Engineer: What surface does the binder cover on our target, the Avibacterium inhibitor of g-type lysozyme?

The target sequence is MKRLMLPLLGLGALFTLAGCAESSSKTENVPQVVIENQGFIQHYKGKIVGYDFKSYHFKANAGQVVTLTLKTTGDAEAFLFDREGYIYGEPYVLPLSGDHEVRVAQPRNSARKGKSASYELEIKVE

The starting minibinder is MIYVFASAREALRALGISKRTSRNFAELLEYYNGDEEVSVEYGGFRLALKPIKIDGKRKLLAELRRKSDPGERYYFIITKKKLLEELENQ

Analyst: It lies along the target strand around Ile41 to Lys45, pairing with it through its own second strand. Its second helix and the following loop reach target Phe40, His57, Lys59 and Asp99. All structures and outcomes here are computed, not measured, and real binding may differ.

Engineer: Does the R20L mutant outperform the starting design?

Analyst: No, it is predicted to underperform badly. Binder Arg20, in the second helix, only grazes target Glu36, and the mutant has no reliable pose. So slight a contact hardly explains the loss.

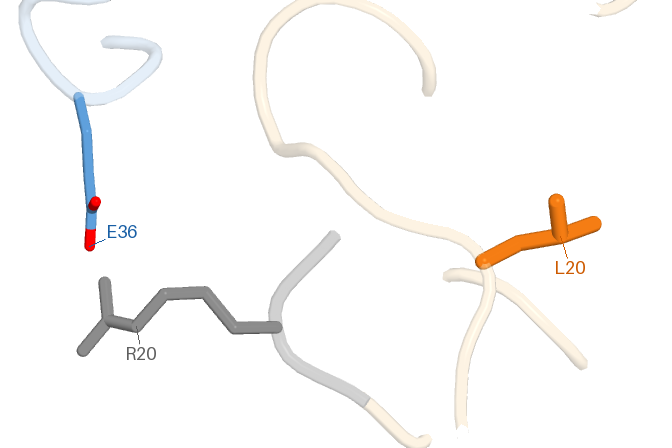
R20L near target Glu36, with the old side chain gray, the new one orange and target residues blue. Only one of the repeated predictions is pictured each time, with dashes for its possible hydrogen bonds; the discussion ignores those that don't recur across predictions.

Engineer: Is the binder worse after E37D?

Analyst: Yes, predicted binding is far worse, with no settled pose. Binder loop residue Glu37 forms a salt bridge with target Lys45. Aspartate keeps the charge but is shorter, so reach may matter.

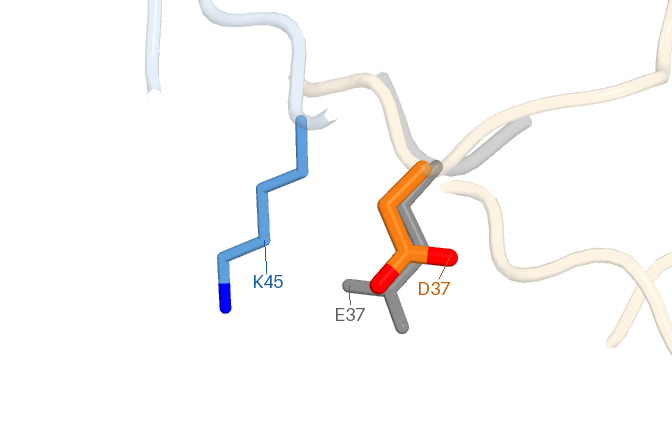
E37D beside target Lys45.

Engineer: Does E36Y/E37Q/Y42S cost us anything?

Analyst: Yes, much predicted binding is lost, along with any dependable pose. The replacements alter binder Glu36, which hydrogen-bonds to target Tyr56, neutralise the partner of target Lys45, and remove the ring against target Gln38 and Phe40. Their effects cannot be separated.

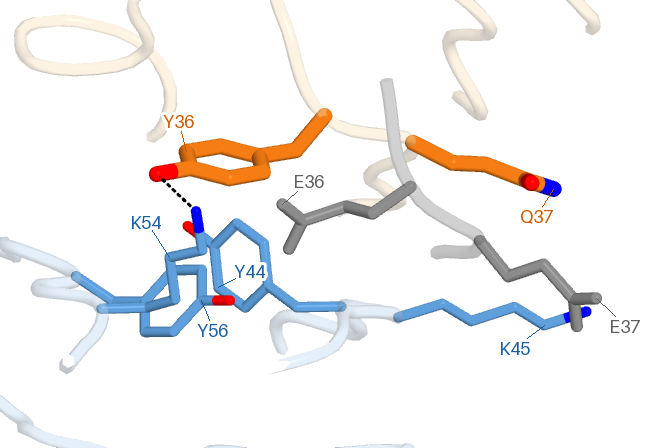
E36Y/E37Q with target Tyr44, Lys45, Lys54 and Tyr56.

Engineer: How does L28F affect the bound state?

Analyst: The modelled complex is strongly destabilised, its pose uncertain. Binder Leu28, in the second helix, rests on target Phe40 while its backbone hydrogen-bonds to Gln42. A ring may be too bulky there.

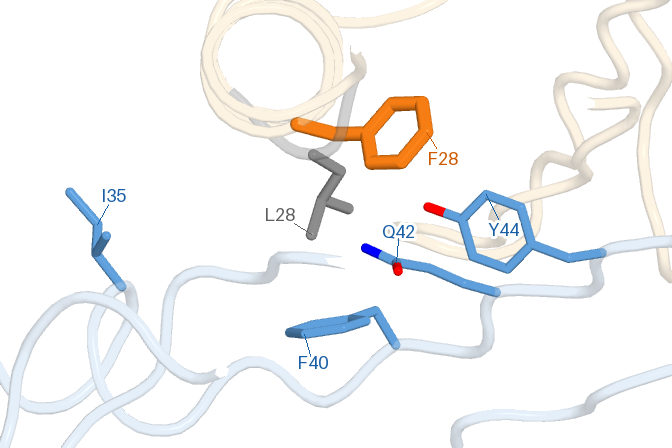
L28F among target Ile35, Phe40, Gln42 and Tyr44.

Engineer: What is your verdict on R20F/E41P?

Analyst: Very unfavourable; predicted binding collapses and no clear pose emerges. Binder Glu41 pairs its backbone with target Ile41. Proline lacks an amide hydrogen and suits strands poorly, though the Arg20 replacement may also contribute.

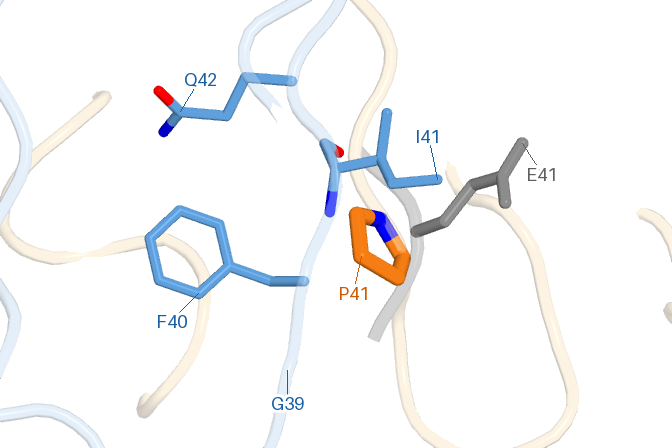
E41P beside target Gly39, Phe40, Ile41 and Gln42.

Engineer: Which way does L28N/K80L/L84R shift affinity?

Analyst: Sharply downward in the prediction, with no trustworthy placement. Only binder Leu28 has steady target contact, so losing its hydrophobic packing is plausible, but the third-helix replacements could disturb the fold.

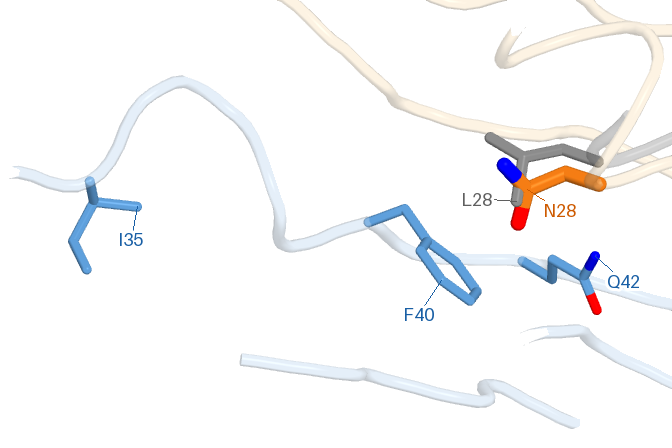
L28N with target Ile35, Phe40 and Gln42.

Engineer: Does N24F/E30R/E36V beat the parent?

Analyst: No, it is expected to fall far short, and its pose is unresolved. Binder Asn24 only brushes the target. Reversing the charge facing target Lys59, or losing the hydrogen bond to target Tyr56, could each hurt.

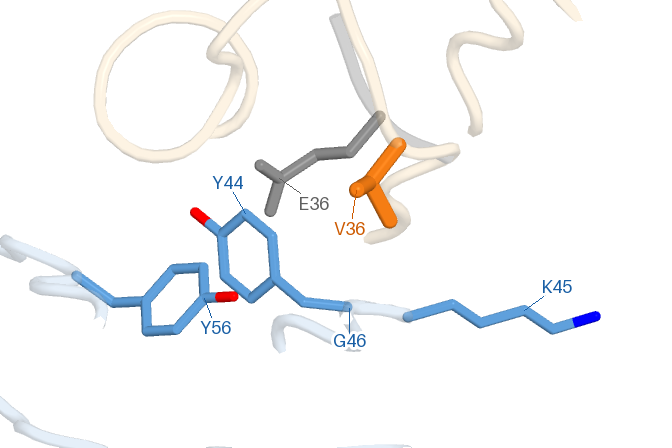
E36V with target Tyr44, Lys45, Gly46 and Tyr56.

Engineer: Is binding weaker after V38F/K80L?

Analyst: No, it is predicted to be better, and this becomes the parent. In the binder's second strand, Val38 touches target Tyr44, whereas Phe38 covers Gln42 too, in a shifted pose. Position 80 makes no steady contact, so the broader ring is the likelier cause, though not isolated.

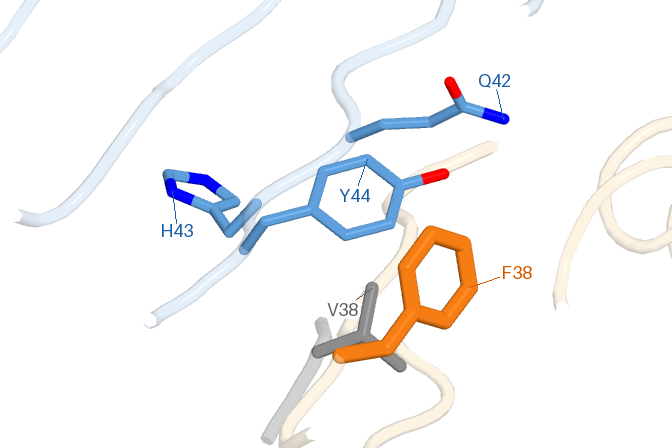
V38F against target Gln42, His43 and Tyr44.

Engineer: Is there a cost to R20Y/E36D/S39L?

Analyst: Yes, a large predicted loss, and the pose moves. Binder Leu39 keeps its backbone pairing with target His43 and adds packing. However, Tyr20 loses target Glu36, and binder Asp36 trades target Tyr44 and Tyr56 for a Lys54 salt bridge. The new contacts apparently fail to compensate.

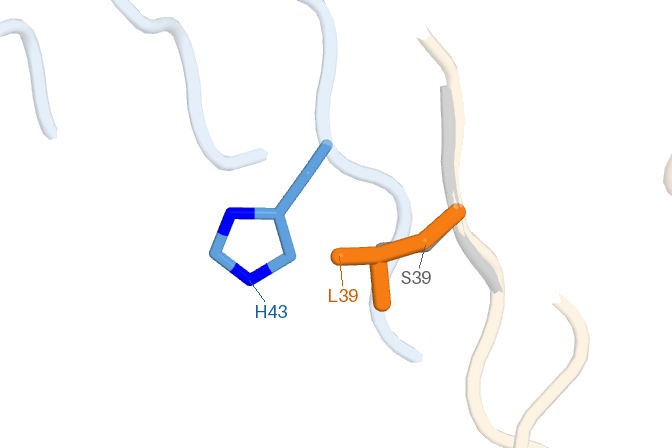
S39L beside target His43.

Engineer: What does R20I/T21V do to the bound state?

Analyst: Its predicted stability is about unaltered, so the parent stays. The pose shifts, and neither new helix residue steadily touches the target. Binder Arg20's contact with target Glu36 therefore seems dispensable in this setting.

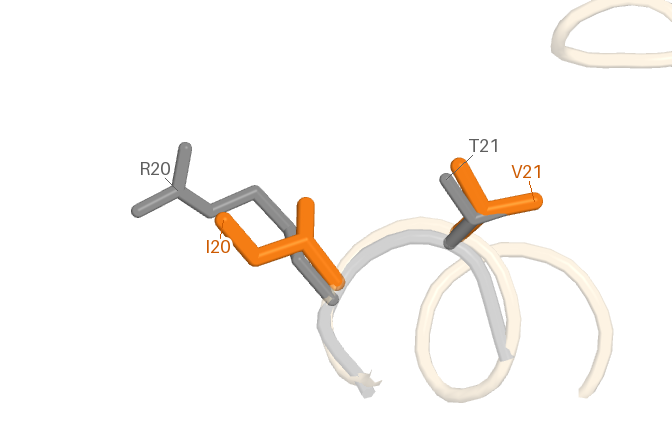
R20I/T21V, with no target residue close enough to draw.

Engineer: How do you judge E27V?

Analyst: Favourably; predicted binding goes up, and we carry it forward. Binder Glu27, in the second helix, skims target Gln32 and Val34; valine skims only Val34, perhaps suiting that nonpolar neighbour better. Binder Glu36 moves its packing from target Tyr44 to Tyr56, and the salt bridge to target Lys45 disappears, so contacts explain the gain poorly.

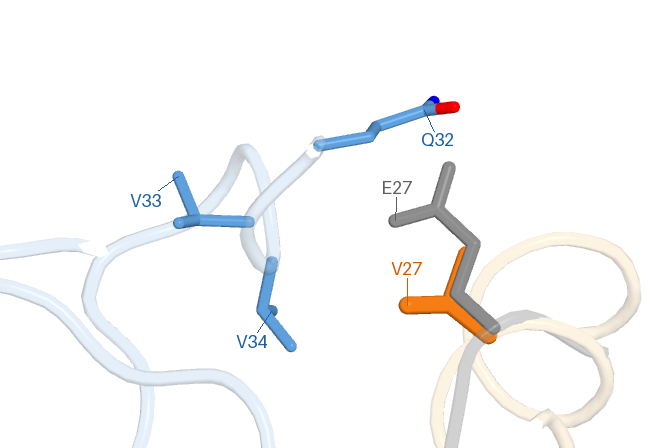
E27V near target Gln32, Val33 and Val34.

Engineer: Where does L28S/Y31W send affinity?

Analyst: Far downward, as modelled. Binder Ser28 hydrogen-bonds to target Gln42 but abandons Phe40. In the binder loop, Trp31 keeps target His57 and Asp99 but loses Phe58 and Lys59. The pose shifts and the bridge to target Lys45 returns, yet lost packing seems to dominate.

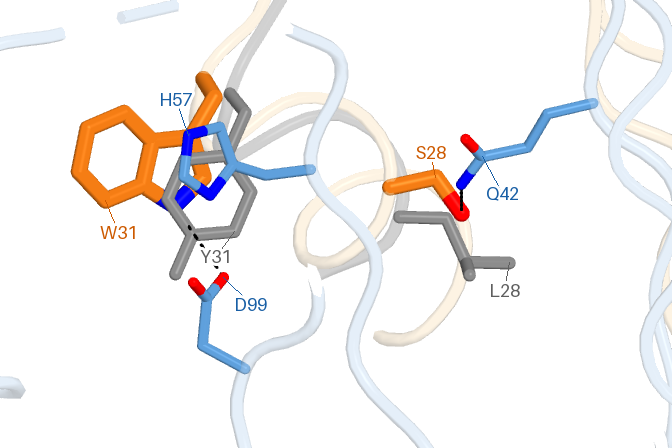
L28S/Y31W with target Gln42, His57 and Asp99.

Engineer: Does E37W/V40A/G43A improve on the parent?

Analyst: No, it is predicted to do much worse. In a shifted pose, binder Trp37 lies against target His43 and Lys45 but loses the backbone bond to Lys45. Binder Ala40 scarcely reaches target Gln42, where valine packs, and position 43 remains marginal. A weakened strand interface is a reasonable inference.

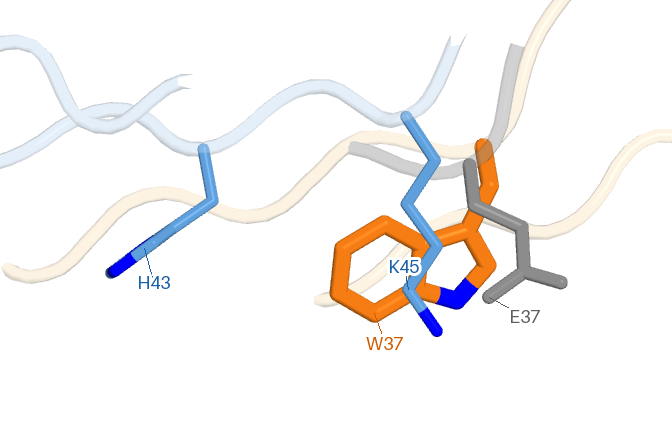
E37W beside target His43 and Lys45.

Engineer: Does N24A/G44K/F45Y make a worse binder?

Analyst: No, it is expected to bind better and becomes the parent. Binder position 24 trades a faint contact with target Glu36 for one with Ile35, while positions 44 and 45 make no steady contact. Binder Glu37 regains its salt bridge to target Lys45. Alanine may steady the helix, but no single replacement can be credited.

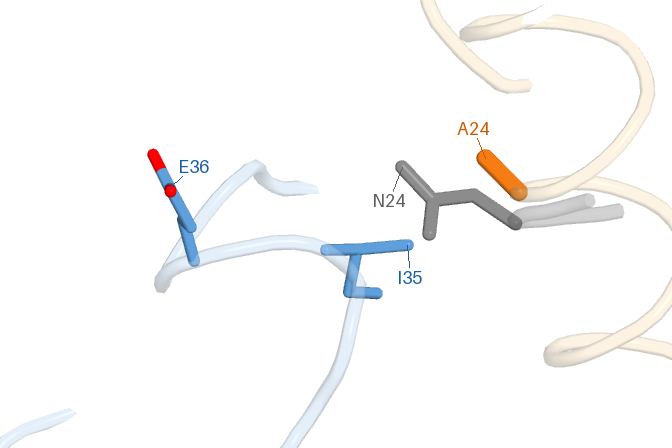
N24A near target Ile35 and Glu36.

Engineer: Do we give up anything with L28N/K81E?

Analyst: Yes, predicted binding is lost. Binder Asn28 keeps target Phe40 and adds a hydrogen bond to Gln42, but loses Ile35, as does binder Tyr42. Binder Glu36 also loses the parent's salt bridge to target Lys54. Position 81 has no steady contact.

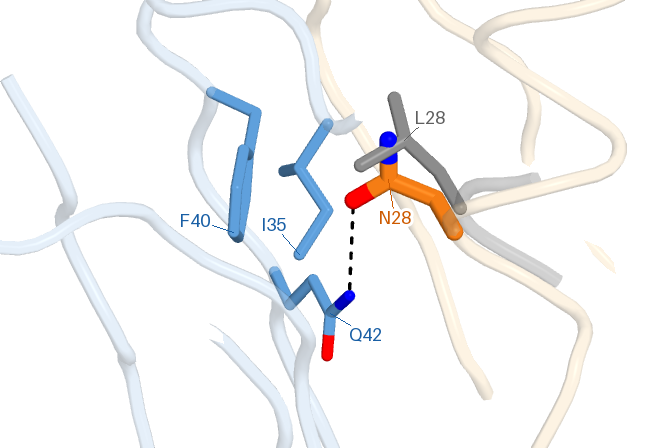
L28N with target Ile35, Phe40 and Gln42.

Engineer: How would you characterise the bound state with S22A/L28N?

Analyst: Destabilised in the model. The same contacts change, and binder position 22 stays clear of the target. The repetition points to Asn28, whose extra hydrogen bond seems a poor substitute for leucine's packing.

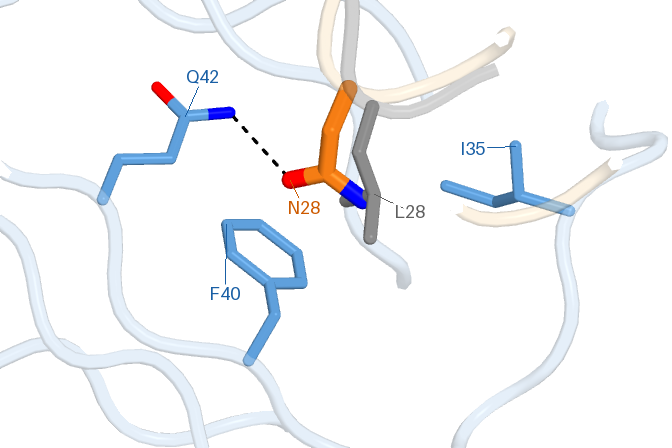
L28N beside target Ile35, Phe40 and Gln42.

Engineer: What verdict does K50L get?

Analyst: Neutral; predicted binding is flat, and the parent stays. Neither side chain at this third-strand binder position steadily contacts the target. The pose shifts and the bridge to target Lys54 goes, suggesting that bridge is not essential.

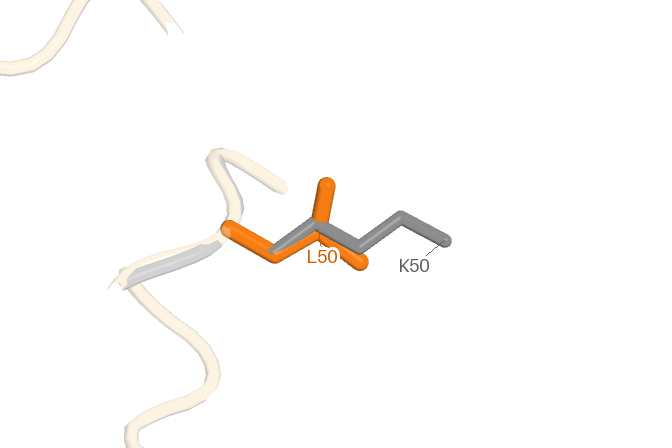
K50L, with no target residue close enough to draw.

Engineer: In which direction does E30P/Y31E move affinity?

Analyst: Downward, by the prediction. Binder Pro30 touches target Tyr44 but forfeits the Lys59 salt bridge. Binder Glu31 gives up the tyrosine's hold on target His57, Phe58, Lys59 and Asp99. Either loss could be responsible.

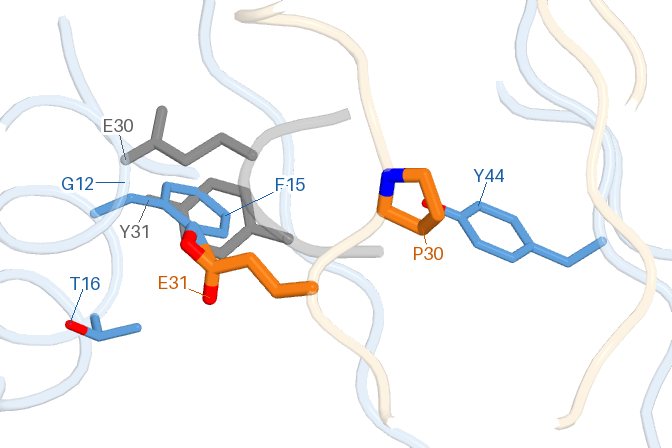
E30P/Y31E with target Gly12, Phe15, Thr16 and Tyr44.

Engineer: Does E30D outperform the parent?

Analyst: No, its predicted binding is far poorer. Binder Asp30 still bridges to target Lys59, while binder Glu36 loses target Lys54. The shorter side chain may strain the arrangement, but the contacts do not explain so large a drop.

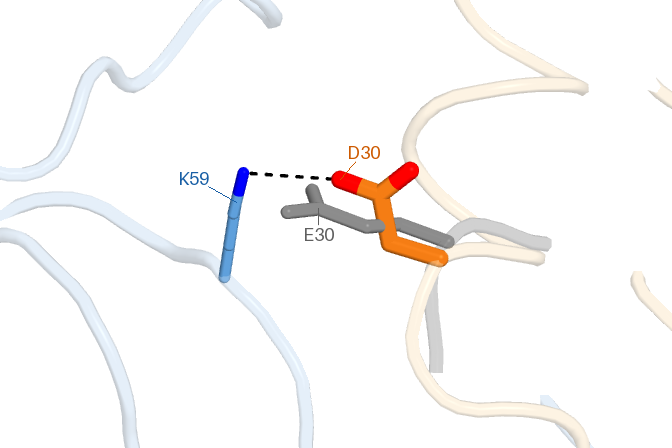
E30D beside target Lys59.

Engineer: Which design is best overall?

Analyst: The one carrying N24A/E27V/V38F/G44K/F45Y/K80L, predicted to bind far better than the start, with a confidently modelled interface.

Its sequence is MIYVFASAREALRALGISKRTSRAFAVLLEYYNGDEEFSVEYGKYRLALKPIKIDGKRKLLAELRRKSDPGERYYFIITLKKLLEELENQ

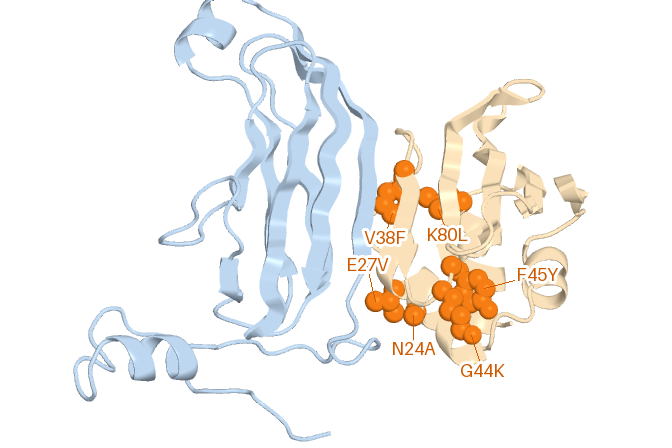
The final complex, with the target pale blue, the binder pale orange and side chains that differ from the start as orange spheres.

Engineer: What does this target want from a binder?

Analyst: The predictions favour backbone pairing from binder positions 37, 39 and 41 to target Lys45, His43 and Ile41. Around that, they favour nonpolar and aromatic packing: binder Leu28 on target Ile35 and Phe40, Phe38 on Gln42 and Tyr44, Val40 on Gln42, Tyr42 on Ile35 and Gln38, and Val27 on Val34. Binder Tyr31 covers target His57 to Lys59 and hydrogen-bonds to Asp99.

They also favour glutamates at binder positions 30, 36 and 37, facing target Lys59, Lys54 with Tyr56, and Lys45. Binder Arg20 ends up bridging to target Glu36, though the evidence for needing it is mixed.

The clearest things to avoid are shortening Glu30 or Glu37 to aspartate and enlarging Leu28 to phenylalanine. Combined replacements also argue against a polar residue at 28, replacing Tyr31, and proline in the pairing strand.